# An antibody Fv against a GINS subunit domain-containing protein

Target, a GINS subunit domain-containing protein from Candidatus Marsarchaeota: MTEKIKRFLLQILDDEKRVFEILEGGFRAVTPEAIEMWVKERVSLLPPSLKKLYFENEELAPLTKRVLMRYQGLIEYYLANPENTLRRLCEANPENAKLVLKEPYKGYILNELKSAYEYIKRFLGSES

Starting Fv: VH: EVTLKESGPALVKPTQTLTLTCTFSGFSLNTYTDEVGWIRQPPGKALEWLANIRSNDKKFYNPSLKNRLTISKDTSKNQVVLTMTNMDPVDTATYYCARRNKAFGDVWGQGTMVTVSS VL: DIQMTQSPSSLSASVGDRVTITCLASEDLYIDIAWYQQKPGKAPKLLIYALKDLYSGVPSRFSGSGSGTDYTLTISSLQPEDFATYYCQQDLDYPLTFGGGTKVEIK

Backbone model:
Amino acid sequence: MTEKIKRFLLQILDDEKRVFEILEGGFRAVTPEAIEMWVKERVSLLPPSLKKLYFENEELAPLTKRVLMRYQGLIEYYLANPENTLRRLCEANPENAKLVLKEPYKGYILNELKSAYEYIKRFLGSES
Amino acid sequence: EVTLKESGPALVKPTQTLTLTCTFSGFSLNTYTDEVGWIRQPPGKALEWLANIRSNDKKFYNPSLKNRLTISKDTSKNQVVLTMTNMDPVDTATYYCARRNKAFGDVWGQGTMVTVSS
Amino acid sequence: DIQMTQSPSSLSASVGDRVTITCLASEDLYIDIAWYQQKPGKAPKLLIYALKDLYSGVPSRFSGSGSGTDYTLTISSLQPEDFATYYCQQDLDYPLTFGGGTKVEIK
């Protein structure tokens, strides 16, 4: 269990492309509902799950914190360039761009990214 | 087994300073998962968080009371001390200390009643 | 500061009833919510933390649920020892804040 989770966390740190692939996975599958569900699961709920792991697993706590710091930085970069970010998320399925770059999905995705950023910022600020 | 016990005066006059001591056992307040803090409850009313102190001496205060509260620890004695200045009858409450364990949940002391009256 | 609005303030129920208690938070808590039980003259005792995780020794009839700003404590079949006051607490950010409490009384 711990070794499997450790390998997953290390993979997140190894390559910016792998972190981006975690975020883009749901945009390959093609209903609005699937996009919304995937964003909720991978953008909105991942930071609280990592925070929980940080406190529950002392061995992984330093690595888990580093992953959260990496995620915060990537989301901050994405929010500085929101239209480019949405376009990049759609590269695996360009037909999704017409859906994702328009409301209500554009606003939803950007709001969930902002919410995730603020969650991580709040946690890291309290732990410094 | 984790236990915490509050000690201090049962009666304080208005304007005086309250000093409460939390003596605990079963842990040493030396890990990143632990804080010790104070919560109060006026008779028949809701719980109000006051302050926490972390093992690395980082301190957190309720901002509505921040200028009245001081929290400190003595790890050699397994004690945490709360000082609250300028007491008023509205501060009459049961004061609890509690271990905040961020991984697996909190443990509370039995509380001590503090009455503020002339 | 995160406000917690708990409802109802009191309720009456019979042994065996399903009881639900609600907390509304002023912002999304994600999973950072806990529930406490308090009996008269006693300190609060933790029931649930991290939204749905039962504290050690807590019976499985207690459950937590919710998302966004709406959170619920459920007692699936009320027992005589469950007549108490219940509090929610957000654990997302300082200052830590509690709901106003729900007194569960025997009918």

The site is mostly helical. VH covers target residues Tyr54 to Ala61 and the chain's end around Ser126 and Glu127, while VL meets Pro48, Lys51, Lys52, Ser115, Tyr119 and Arg122. Binder residues carry a VH or VL label, and numbering is sequential along each chain, with no antibody scheme applied. All structures and effects on binding are a prediction model's estimates, presumably reasonable but never measured.

1. The VH K102F mutant, in CDR-H3, ranks worse than the starting design. The original lysine lies against target Phe55 and forms a salt bridge with Glu127. Phenylalanine could in principle pack there, but it cannot pair with a carboxylate, and the mutant has no reliably predicted pose. The charge probably matters.

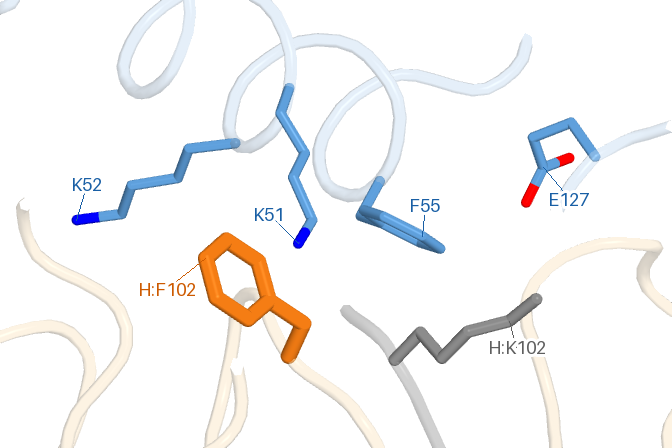
VH K102F, with the old side chain gray, the new one orange, and target Lys51, Lys52, Phe55 and Glu127 blue. Only one of the repeated predictions is pictured each time, with dashes for its possible hydrogen bonds; the text follows the consensus of the predictions, so the two can differ.

2. With VH K102R, computed binding goes up sharply, and this becomes the best design so far. Arginine keeps the contacts with target Phe55 and Glu127. Elsewhere, VH Arg54 gains a hydrogen bond to Ser126 and VL Tyr30 loses one to Ser115. These changes hardly explain so large a gain, though a flat guanidinium group may fit better between ring and carboxylate.

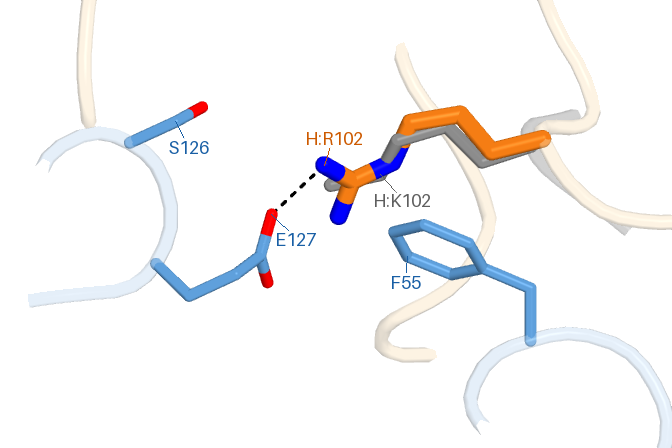
VH K102R beside target Phe55, Ser126 and Glu127.

3. The CDR-H1 swap VH Y32N is predicted to bind far worse than the best design so far. Tyrosine rests against target Tyr54, Phe55, Glu58 and Ala61 and hydrogen-bonds to the backbone of Tyr54 and Phe55. Asparagine only grazes Phe55, apparently too short to fill this space. VH Arg54 also loses a hydrogen bond to Ser126.

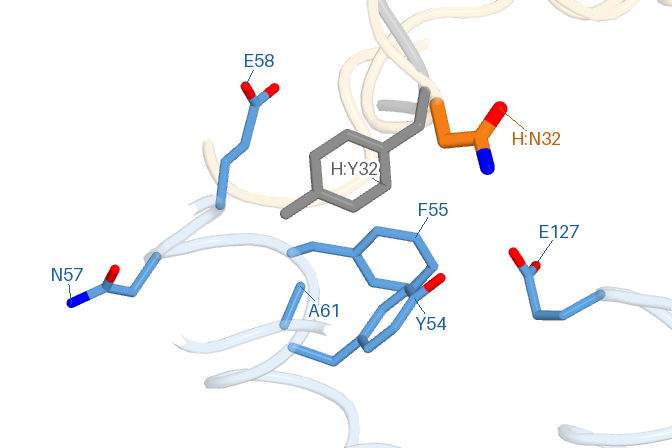
VH Y32N among target Tyr54, Phe55, Glu58 and Ala61.

4. VL D93P, in CDR-L3, makes the modelled interface deteriorate. Aspartate both packs against target Arg122 and pairs with its charge, whereas proline keeps only the packing. Neighbouring VL Leu92 loses its contact with Arg122 too. The missing salt bridge is a likely cause, perhaps compounded by proline's constraint on the loop.

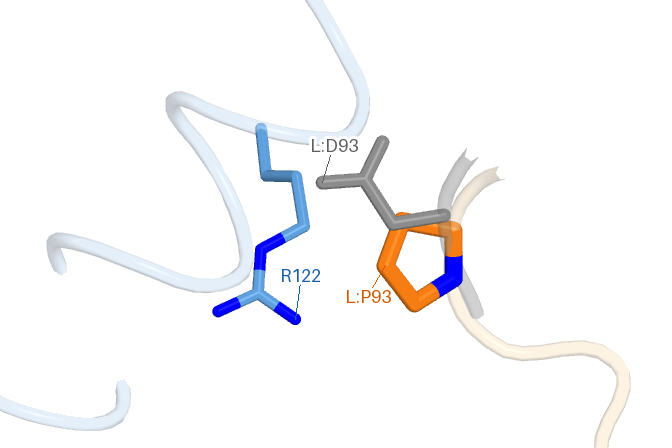
VL D93P next to target Arg122.

5. For VH A103M, in CDR-H3, computed binding goes down. Alanine sits against target Phe55 and Glu56, while methionine touches Lys52 and Phe55. VL gains some packing, but VH Tyr32 loses its hydrogen bond to Phe55, and VH Arg54 loses its Glu127 salt bridge and a hydrogen bond to Ser126. The added bulk seems to disturb polar contacts elsewhere.

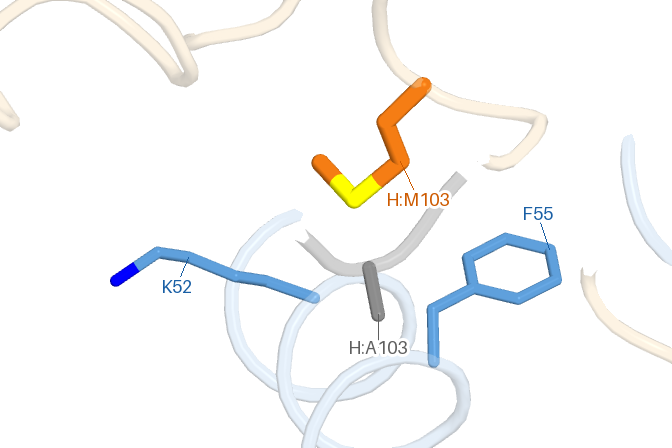
VH A103M with target Lys52 and Phe55, the old binder laid onto the new pose.

6. The VH F60G mutant, in CDR-H2, ranks worse. Phenylalanine only brushes target Ser126, and glycine makes no lasting contact. Hydrogen bonds from VH Tyr32 to Phe55 and VH Arg54 to Ser126 disappear, and VH Arg102 comes near the similarly charged target Lys51. The ring may therefore help position its neighbours, or glycine may loosen the loop.

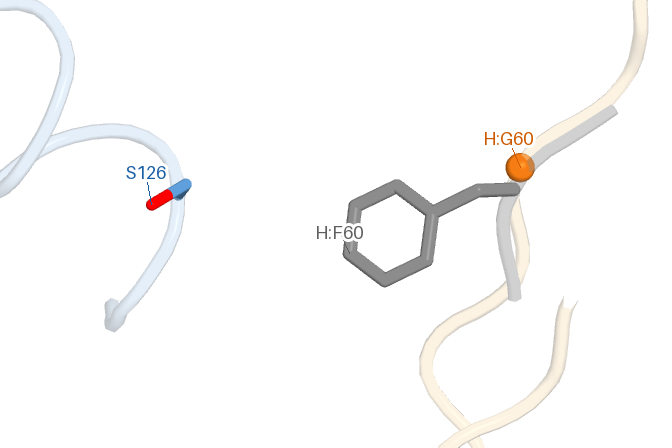
VH F60G near target Ser126.

7. VH Y32R is predicted to bind worse. Arginine hydrogen-bonds to the target backbone at Tyr54, Phe55 and Asn57 and packs against Phe55 and Glu58, but lacks tyrosine's packing with Tyr54 and Ala61. Backbone bonding alone does not appear to replace the broad surface of the ring.

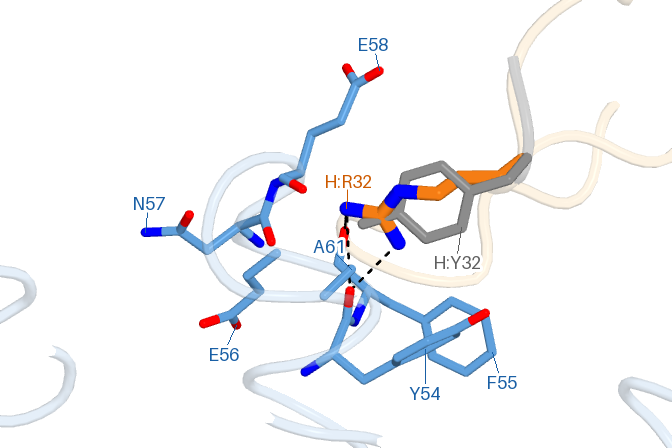
VH Y32R with target Tyr54, Phe55, Asn57, Glu58 and Ala61.

8. With the CDR-L3 swap VL L92Y, the modelled interface deteriorates. Leucine and tyrosine both contact target Tyr119 and Arg122, but in the mutant VL Asp93 no longer packs against Arg122. The larger ring gains no new partner and may crowd its neighbour.

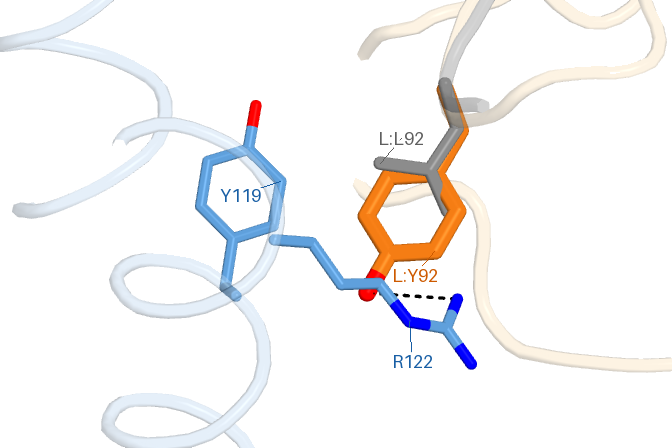
VL L92Y beside target Tyr119 and Arg122.

9. VH R102W ranks far worse. Arginine combines packing against target Phe55 with a salt bridge to Glu127, and with tryptophan the Fv cannot be placed with confidence. As with phenylalanine, an aromatic surface seems a poor substitute for a flexible, positive side chain.

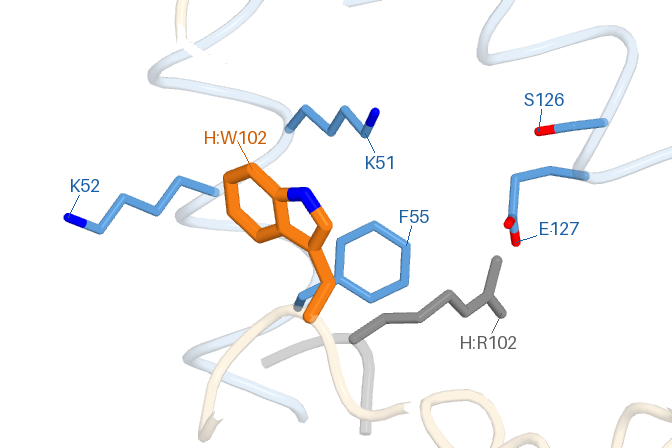
VH R102W among target Lys51, Lys52, Phe55, Ser126 and Glu127.

10. After the VH Y32L swap, computed binding goes down steeply. No dependable pose emerges, so leucine's contacts cannot be read. It lacks both the ring that spreads over target Tyr54, Phe55, Glu58 and Ala61 and a hydroxyl for the backbone, which suggests that hydrophobicity alone is insufficient.

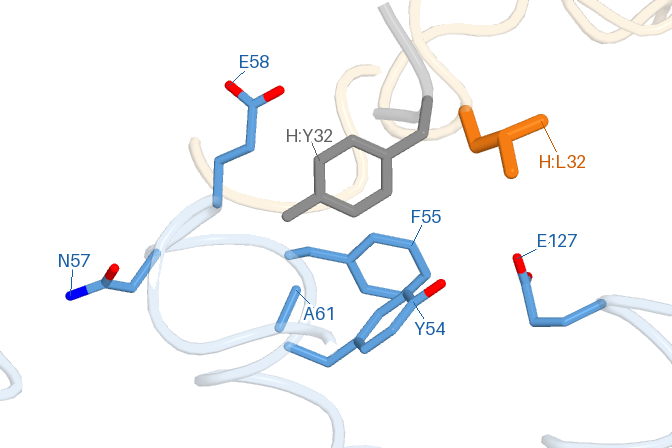
VH Y32L with target Tyr54, Phe55, Glu58 and Ala61.

11. The VH R54Y mutant, in CDR-H2, is predicted to bind far worse. Arginine holds the end of the target chain through hydrogen bonds to Ser126 and a salt bridge to Glu127. With tyrosine the pose is uncertain, plausibly because a neutral phenol cannot reproduce that charged network.

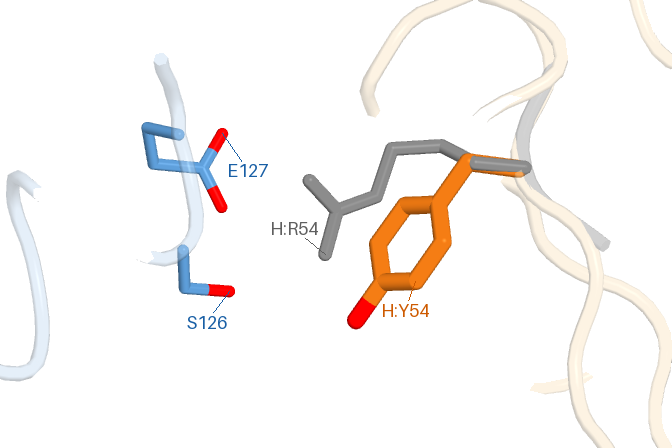
VH R54Y with target Ser126 and Glu127, the mutant laid onto the earlier design's pose.

12. VH Y32A ranks far worse, and its placement on the target is unresolved. A methyl group offers little of tyrosine's packing and none of its side-chain hydrogen bonding. Among the replacements, arginine costs less than asparagine, leucine or alanine, suggesting that this position needs reach together with a hydrogen-bond donor.

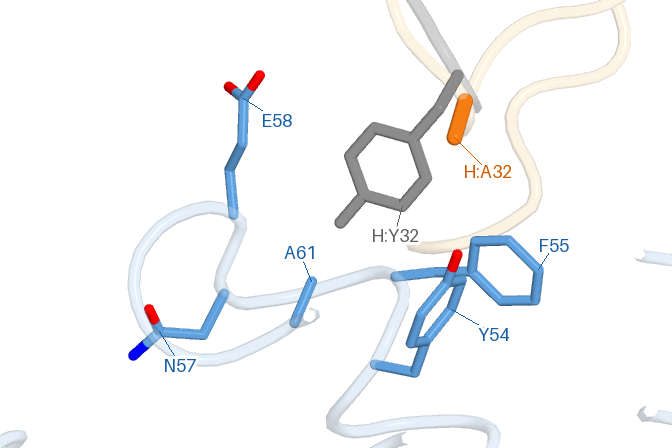
VH Y32A among target Tyr54, Phe55, Asn57, Glu58 and Ala61.

13. With VH T33R, in CDR-H1, the modelled interface improves, and the swap joins VH K102R in the best design so far. Threonine simply rests against target Phe55. Arginine instead hydrogen-bonds to the backbone of Phe55 and Glu56 and forms a salt bridge with Glu58. Its length and charge appear well matched to this acidic stretch.

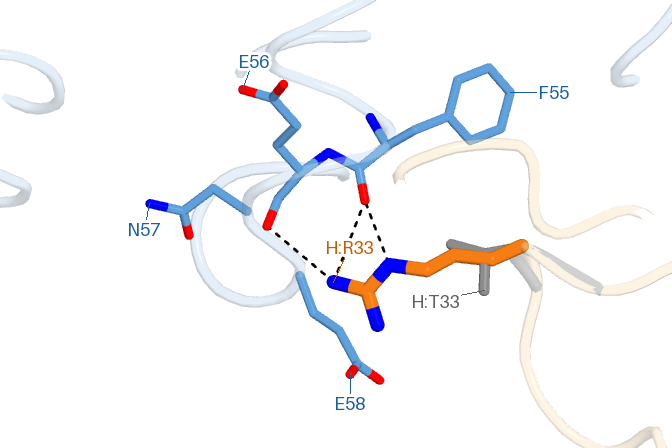
VH T33R beside target Phe55, Glu56, Asn57 and Glu58.

14. The CDR-L1 swap VL Y30K is predicted to bind better and is carried forward. Lysine preserves tyrosine's packing against target Pro48 and Tyr119, adding a salt bridge to Glu112 and a hydrogen bond to Ser115. These gains presumably outweigh the approach of VL Asp28 to the likewise negative Glu112 and the lost contact between VL Ile31 and target Lys52.

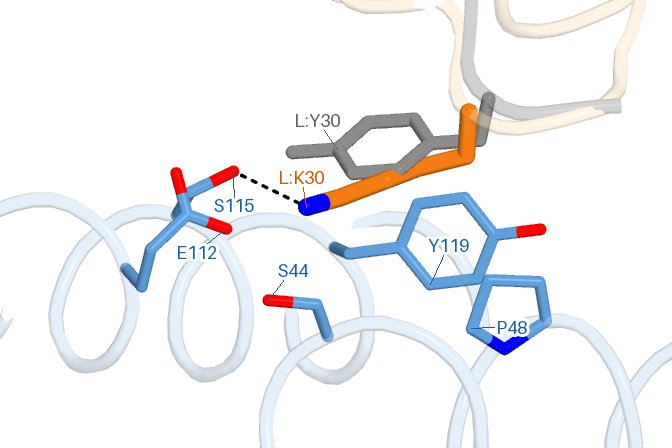
VL Y30K with target Ser44, Pro48, Glu112, Ser115 and Tyr119.

15. VL Y55F, in CDR-L2, leaves computed binding essentially unchanged, and the best design so far keeps its tyrosine. Neither ring has a persistent contact with the target, so the hydroxyl probably contributes little to recognition.

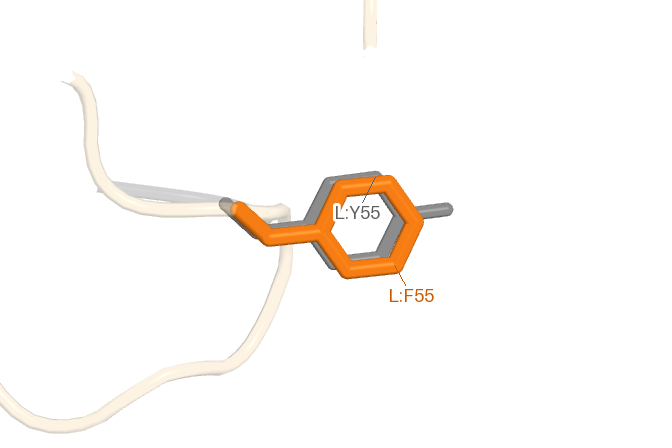
VL Y55F, with no target residue close enough to be drawn.

The best design overall combines VH K102R, VH T33R and VL Y30K. It ranks far better than the start, and its interface is predicted with confidence.

Final Fv: VH: EVTLKESGPALVKPTQTLTLTCTFSGFSLNTYRDEVGWIRQPPGKALEWLANIRSNDKKFYNPSLKNRLTISKDTSKNQVVLTMTNMDPVDTATYYCARRNRAFGDVWGQGTMVTVSS VL: DIQMTQSPSSLSASVGDRVTITCLASEDLKIDIAWYQQKPGKAPKLLIYALKDLYSGVPSRFSGSGSGTDYTLTISSLQPEDFATYYCQQDLDYPLTFGGGTKVEIK

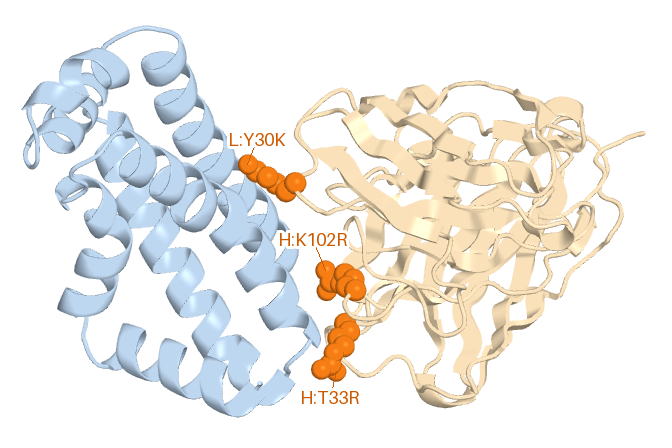
The final complex, with the target pale blue, the binder pale orange, and the side chains changed by VH T33R, VH K102R and VL Y30K as orange spheres.

Against this target, the predictions favor packing around Phe55 and Tyr119, bordered by complementary charges. Long, positive side chains suit the acidic residues: VH Arg54 and VH Arg102 for Glu127, VH Arg33 for Glu58, and VL Lys30 for Glu112. Target Arg122 is better served by aspartate than proline at VL 93. VL Glu27, Asp32 and Asp53 also pair with target Arg122, Lys51 and Lys52 respectively, although no mutant tests them. At VH 32 the preference is for tyrosine, which combines broad packing with hydrogen bonds to the target backbone.

The predictions also favor keeping alanine at VH 103, leucine at VL 92 and phenylalanine at VH 60, despite that ring's slight direct contact. They disfavor aromatic replacements for the arginines facing Glu127, smaller side chains at VH 32, and added bulk that comes at the expense of neighbouring contacts.